Binder substitutions at the surface of ClpS

A histidine sits among methionines and other nonpolar side chains in a pocket of ClpS, the bacterial ATP-dependent Clp protease adapter protein. This review follows an 80-residue minibinder modelled over that pocket and the helices beside it. Structures and binding changes alike are computed for each variant, not measured.

Target sequence: MSTEQPAVTVRPAVSFAVASDEELERPYRVIVQNDDVTPMDFVVIVLRVFFGLDLARAEQVMLTAHYEGRALVTVLPLQEAQERVYQAHHAAREAGYPLTFYLEPDEQ

Starting binder sequence: FRYQPGQKSTIYNFEINGYKIEAFTTDLIDKGRYTIAFKTADNKKANVAFVPGGLSEEELKEAAKEAAEEFVREVEEIEQ

At the start, binder F1 occupies the pocket, among target residues including M40, V43, M62, H66 and L99. Its backbone hydrogen-bonds to target N34, D35 and H66, while the binder's strands lie across the helices bearing target I45, V49, A91 and A95. Each variant is built from, and compared with, the best design so far, called the incumbent. All substitutions are in the binder.

If F50L were made, binding would probably be about the same. On the fourth strand, leucine rests against target A95 just as phenylalanine does, so this contact seems not to need a ring. The starting design remains the incumbent.

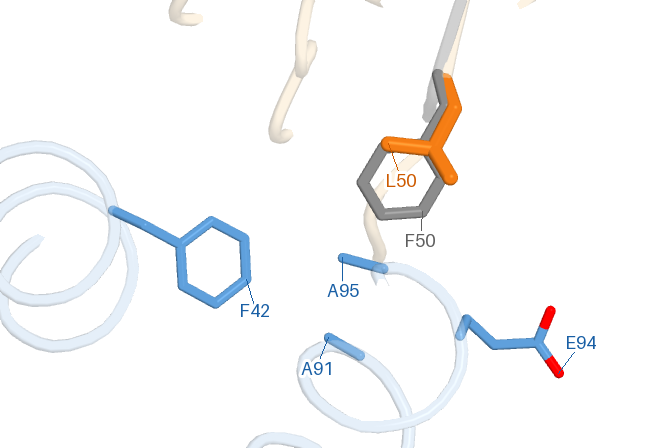
F50L beside target F42, A91, E94 and A95, with the old side chain gray, the new one orange and target residues blue. Here and below, any dashes link polar atoms that lie close in one sampled model; the description keeps to bonds found in a majority of the models.

R2H with F24Y is predicted to be binding-neutral, and the pair is not kept. Histidine loses arginine's hydrogen bond to the backbone of target V37 but preserves the main-chain bonds to T38 and M40, which may explain the tolerance. On the second strand, position 24 trades target R48 for V49, and binder L28 leaves target P39.

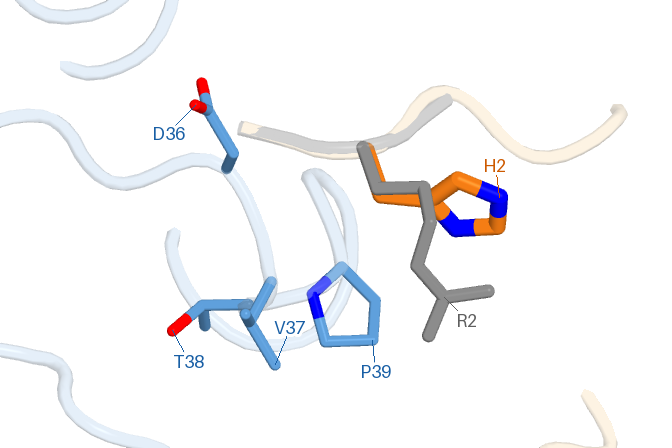
R2H alongside target D36, V37, T38 and P39.

Should F1H and V48W be made together, recognition is expected to deteriorate, so the incumbent stands. The pocket residue becomes more polar, and a bulky indole replaces the valine facing target F50 and A91. The variant cannot be placed reliably on the target, and neither substitution can be blamed alone.

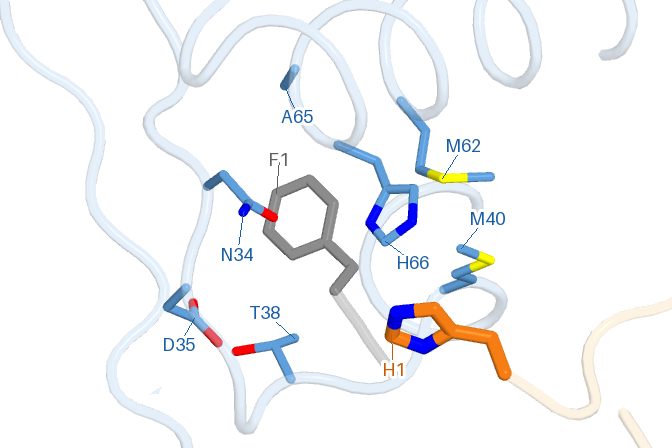
F1H, overlaid on the earlier design's pose, among target D35, M40, M62 and H66.

If V48F were made, binding would probably be greatly improved, and this variant becomes the incumbent. On the fourth strand, valine touches target F50 and A91, whereas phenylalanine spreads along H90, A91 and E94, plausibly covering that helix more fully. Binder F24 also gains target I45 and binder K39 gains target V49, although binder L28 loses target P39.

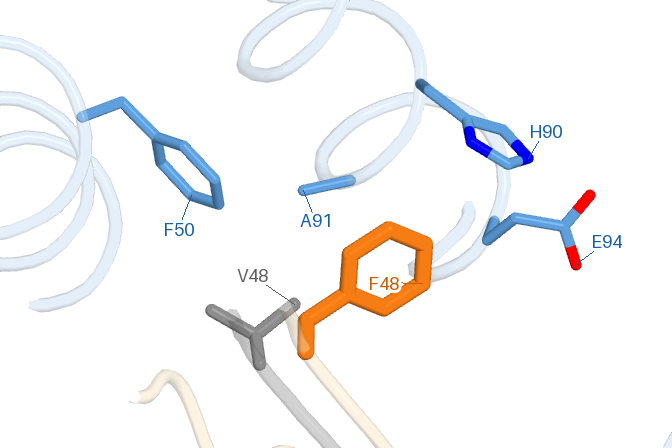
V48F with target F50, H90, A91 and E94.

F48Y is a predicted loss for binding, so phenylalanine stays. Tyrosine keeps the same target neighbours and adds a hydrogen bond to H90. That bond may not repay the cost of drawing a hydroxyl out of water, though the contacts alone do not explain the loss.

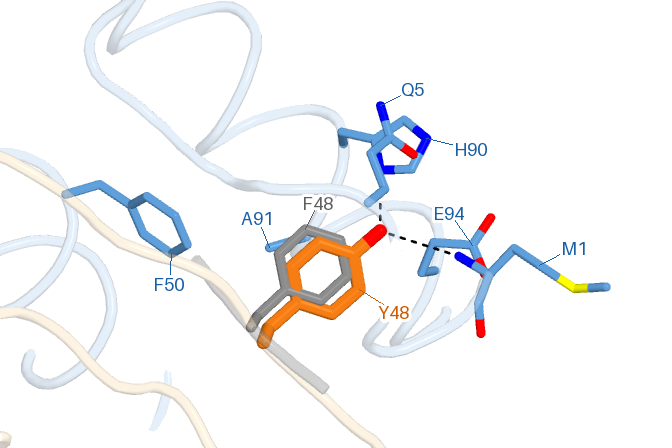
F48Y near target F50, H90, A91 and E94.

Should F1Y and F24D be combined, modelled recognition will deteriorate sharply, and neither is retained. One adds a hydroxyl to the pocket ring, and the other puts a charge where phenylalanine lies against target I45, R48 and V49. Either could disrupt nonpolar packing, but no dependable bound arrangement emerges.

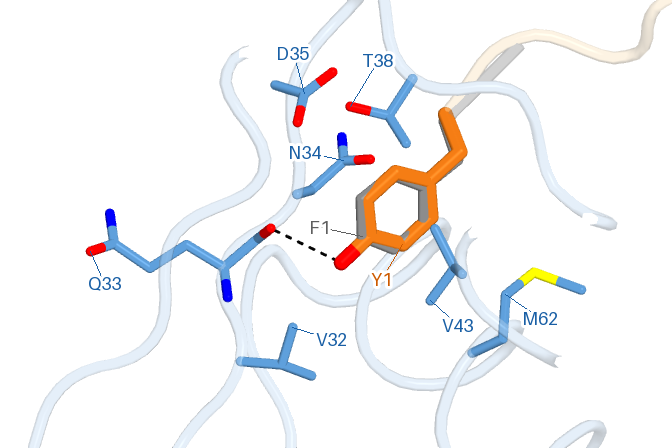
F1Y amid target N34, D35, T38, V43 and M62.

If Y3S were made, binding would probably be severely compromised, so tyrosine is kept. In the amino-terminal loop, tyrosine only grazes target M40 and serine makes fuller contact, while binder K31 loses target Y97. These changes hardly explain so large an effect; the ring may help support the loop itself.

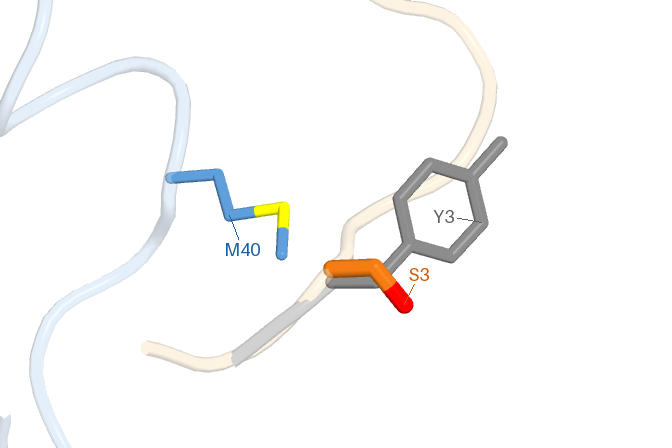
Y3S next to target M40.

F1S is a large predicted loss for binding and is set aside. The model finds no trustworthy placement for this variant. Serine is small and polar, and presumably cannot replace the ring's packing against target M40, V43, M62 and L99.

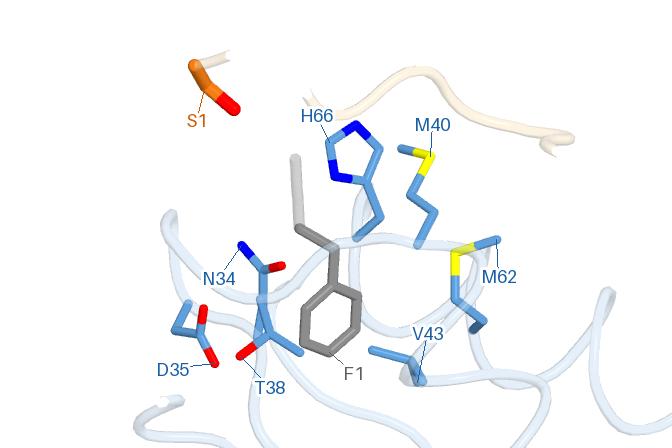
F1S, superimposed on the earlier design's pose, with target M40, V43, M62 and H66.

Should F38L be made, recognition is expected to improve greatly, making this the new incumbent. Either side chain at this third-strand position merely brushes target V49, so direct contact does not explain the gain. Binder F48 picks up target F50 while binder T35 leaves target F42, suggesting that leucine lets the sheet settle differently.

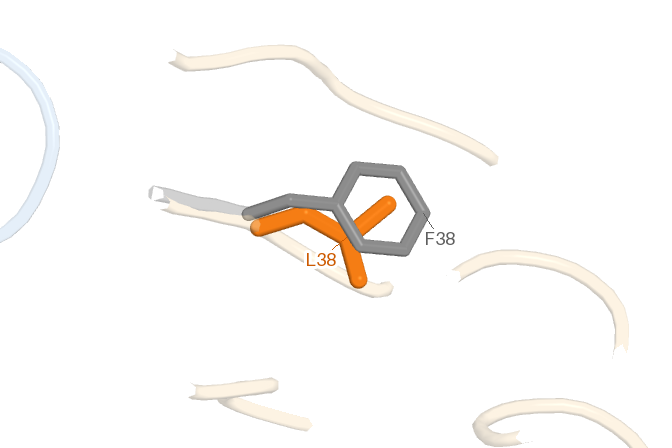
F38L, with no target residue near enough to draw.

If K39A were made, binding would probably be compromised, so lysine remains. Its long side chain reaches from the third strand to target V49, which alanine scarcely meets. Binder N43 gains hydrogen bonds to target R84 and the backbones of target V49 and G52, but these apparently do not compensate.

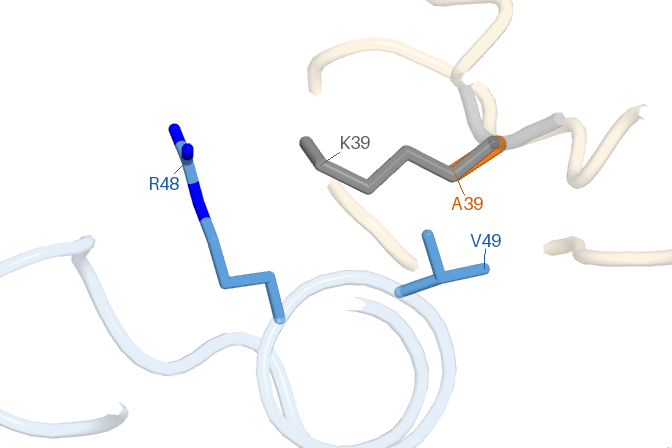
K39A opposite target R48 and V49.

F1T is a heavy loss for computed binding and is not carried forward. Threonine retains backbone bonds to target N34 and D35 and hydrogen-bonds to H66, but of the ring's packing partners only M40 remains. Binder L28 also loses target Y97. Polar anchoring seems insufficient when the pocket is underfilled.

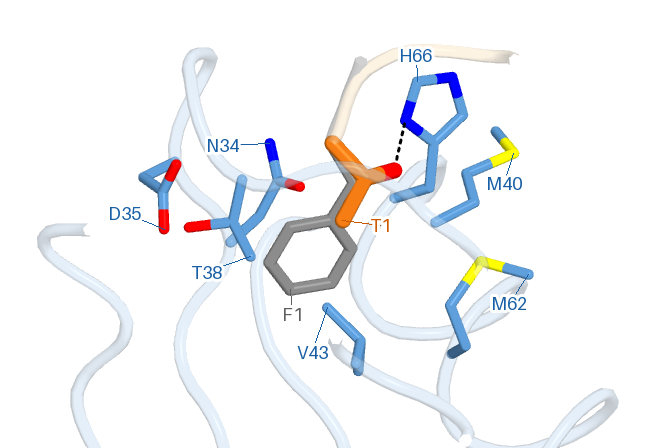
F1T surrounded by target N34, D35, M40 and H66.

Should L38Y be made, predicted recognition will deteriorate markedly, so leucine stays. Tyrosine, like leucine, only skims target V49, and binder T35 regains target F42. Both aromatic residues fare much worse than leucine here, which may reflect packing within the binder.

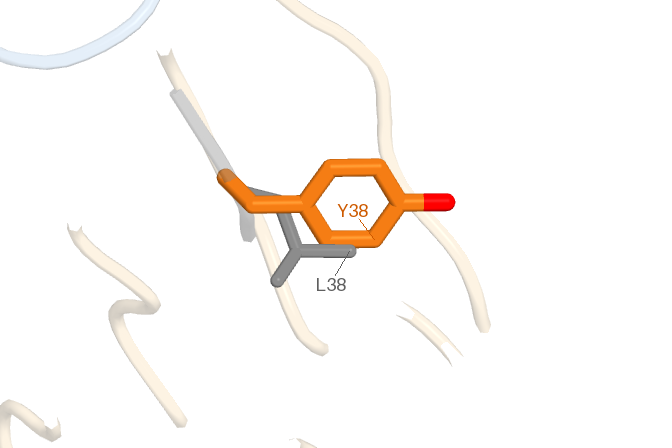
L38Y, with no target residue within drawing range.

If R33P were made, binding would probably be badly compromised, and the incumbent holds. Arginine hydrogen-bonds from the third strand to the backbone of target E94, whereas proline makes no lasting contact. The binder shifts, and its D30 loses a hydrogen bond to target Y97. Proline lacks a backbone amide hydrogen and may also distort the strand.

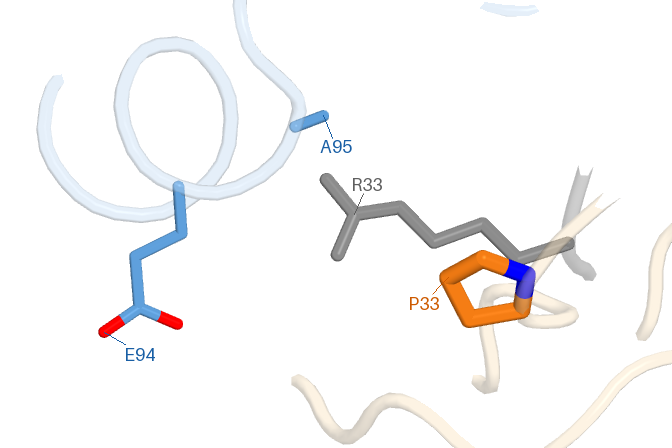
R33P beside target E94 and A95.

D30H with N43M is a large predicted loss for binding, and both are dropped. In the incumbent's loops, D30 touches and hydrogen-bonds to target Y97, while N43 meets target G52 and bonds through its backbone to target R84. The variant's position on the target is uncertain, and the two effects cannot be separated.

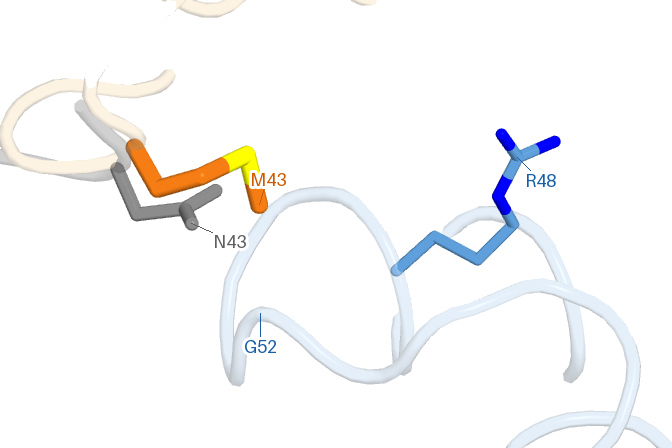
N43M near target R48 and G52.

Should Q4I and T35F be made together, recognition is expected to improve, and both join the incumbent. In the amino-terminal loop, isoleucine settles against target P39, which glutamine hardly reaches. On the third strand, phenylalanine spans target F42, I45 and A91, where threonine has no consistent contact. Added nonpolar burial is a likely reason, though neither substitution is tested alone.

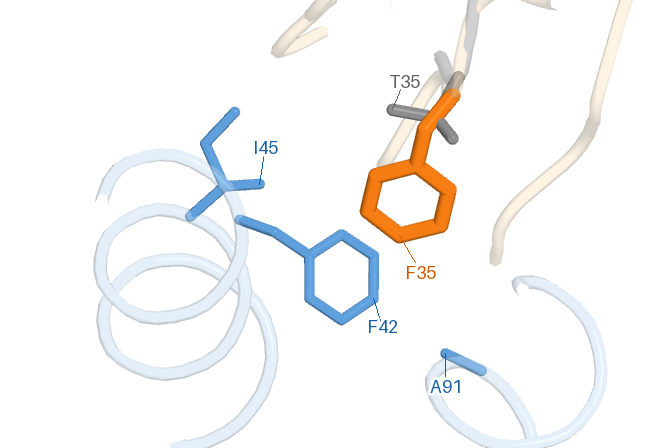
T35F with target F42, I45 and A91.

If S9Y were made, binding would probably be little changed, so serine is retained. From the first strand, serine lightly touches target D41 and I45, while tyrosine lies on V44 and I45 and hydrogen-bonds to R48. Binder A46 gains target V49, but binder L28 and D30 lose their packing with target Y97, perhaps cancelling the benefit.

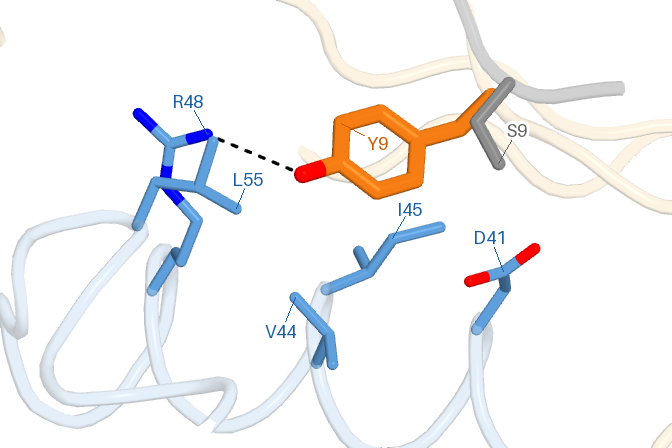
S9Y facing target D41, V44, I45 and R48.

F1L is roughly binding-neutral in the prediction, and the incumbent keeps phenylalanine. Leucine has a smaller footprint but still meets target M40, V43, M62 and H66 and preserves the backbone hydrogen bonds. The pocket appears to need nonpolar bulk more than aromaticity.

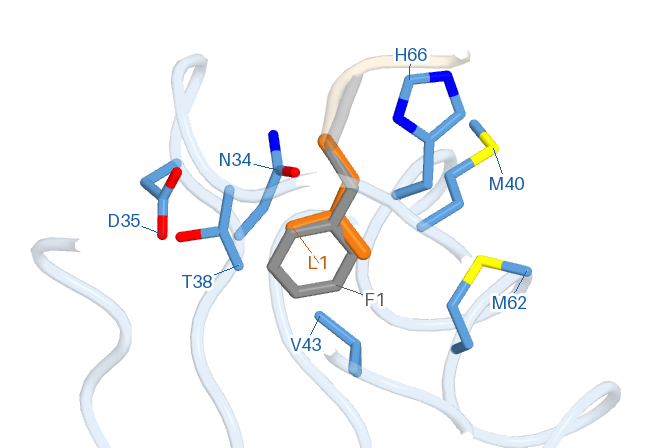
F1L among target M40, V43, M62 and H66.

Should K31A be made, modelled recognition will continue essentially unaltered, and the substitution is not adopted. Alanine gives up this loop's lysine contacts with target G96 and Y97, and binder D30 also disengages from Y97. These contacts therefore seem dispensable.

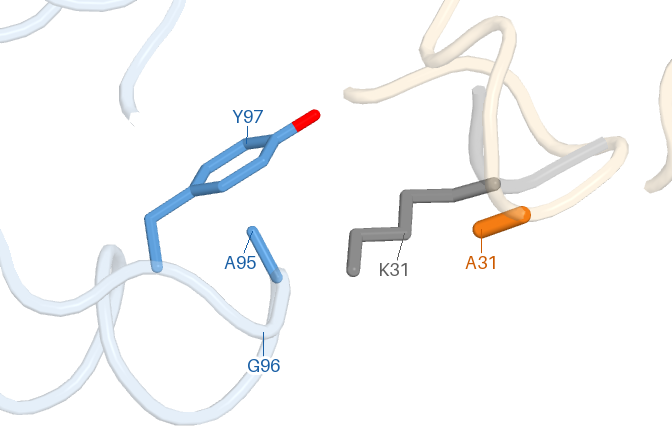
K31A alongside target A95, G96 and Y97.

The best design overall carries Q4I, T35F, F38L and V48F. It is predicted to bind far better than the start, and its interface is modelled with confidence.

Final binder sequence: FRYIPGQKSTIYNFEINGYKIEAFTTDLIDKGRYFIALKTADNKKANFAFVPGGLSEEELKEAAKEAAEEFVREVEEIEQ

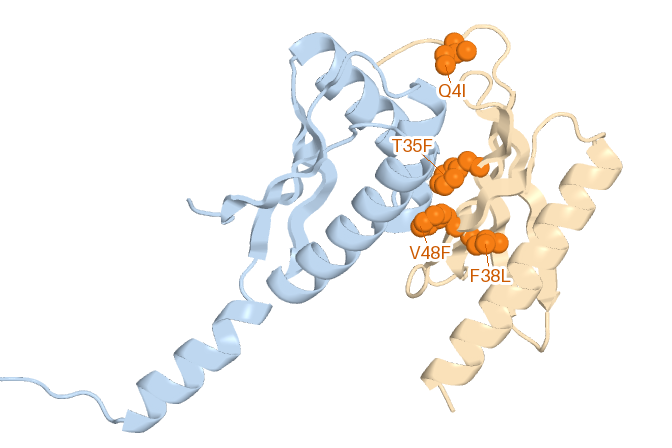
The whole final complex, with the target pale blue, the binder pale orange and side chains that differ from the start as orange spheres.

The predictions favor a binder that fills the ClpS pocket with phenylalanine or leucine at position 1, with the backbone of its first two residues bonded to target N34, D35, T38, M40 and H66. They also favor nonpolar coverage of the neighbouring helices: phenylalanine at binder 48 against target F50, H90, A91 and E94, and lysine's long chain at binder 39 against target V49. Binder I4 and F35 help as a pair, covering target P39 and the patch of F42, I45 and A91. Binder Y3 and L38 are worth preserving despite their minimal target contact, as is R33, though only proline is tried in its place.

In the binder, the predictions argue against small polar residues at position 1, serine at 3, proline at 33, phenylalanine or tyrosine at 38, alanine at 39 and tyrosine at 48. Binder positions 9, 31 and 50 tolerate the substitutions tried. Across the series, nonpolar fit is a better guide to predicted binding than added hydrogen bonds.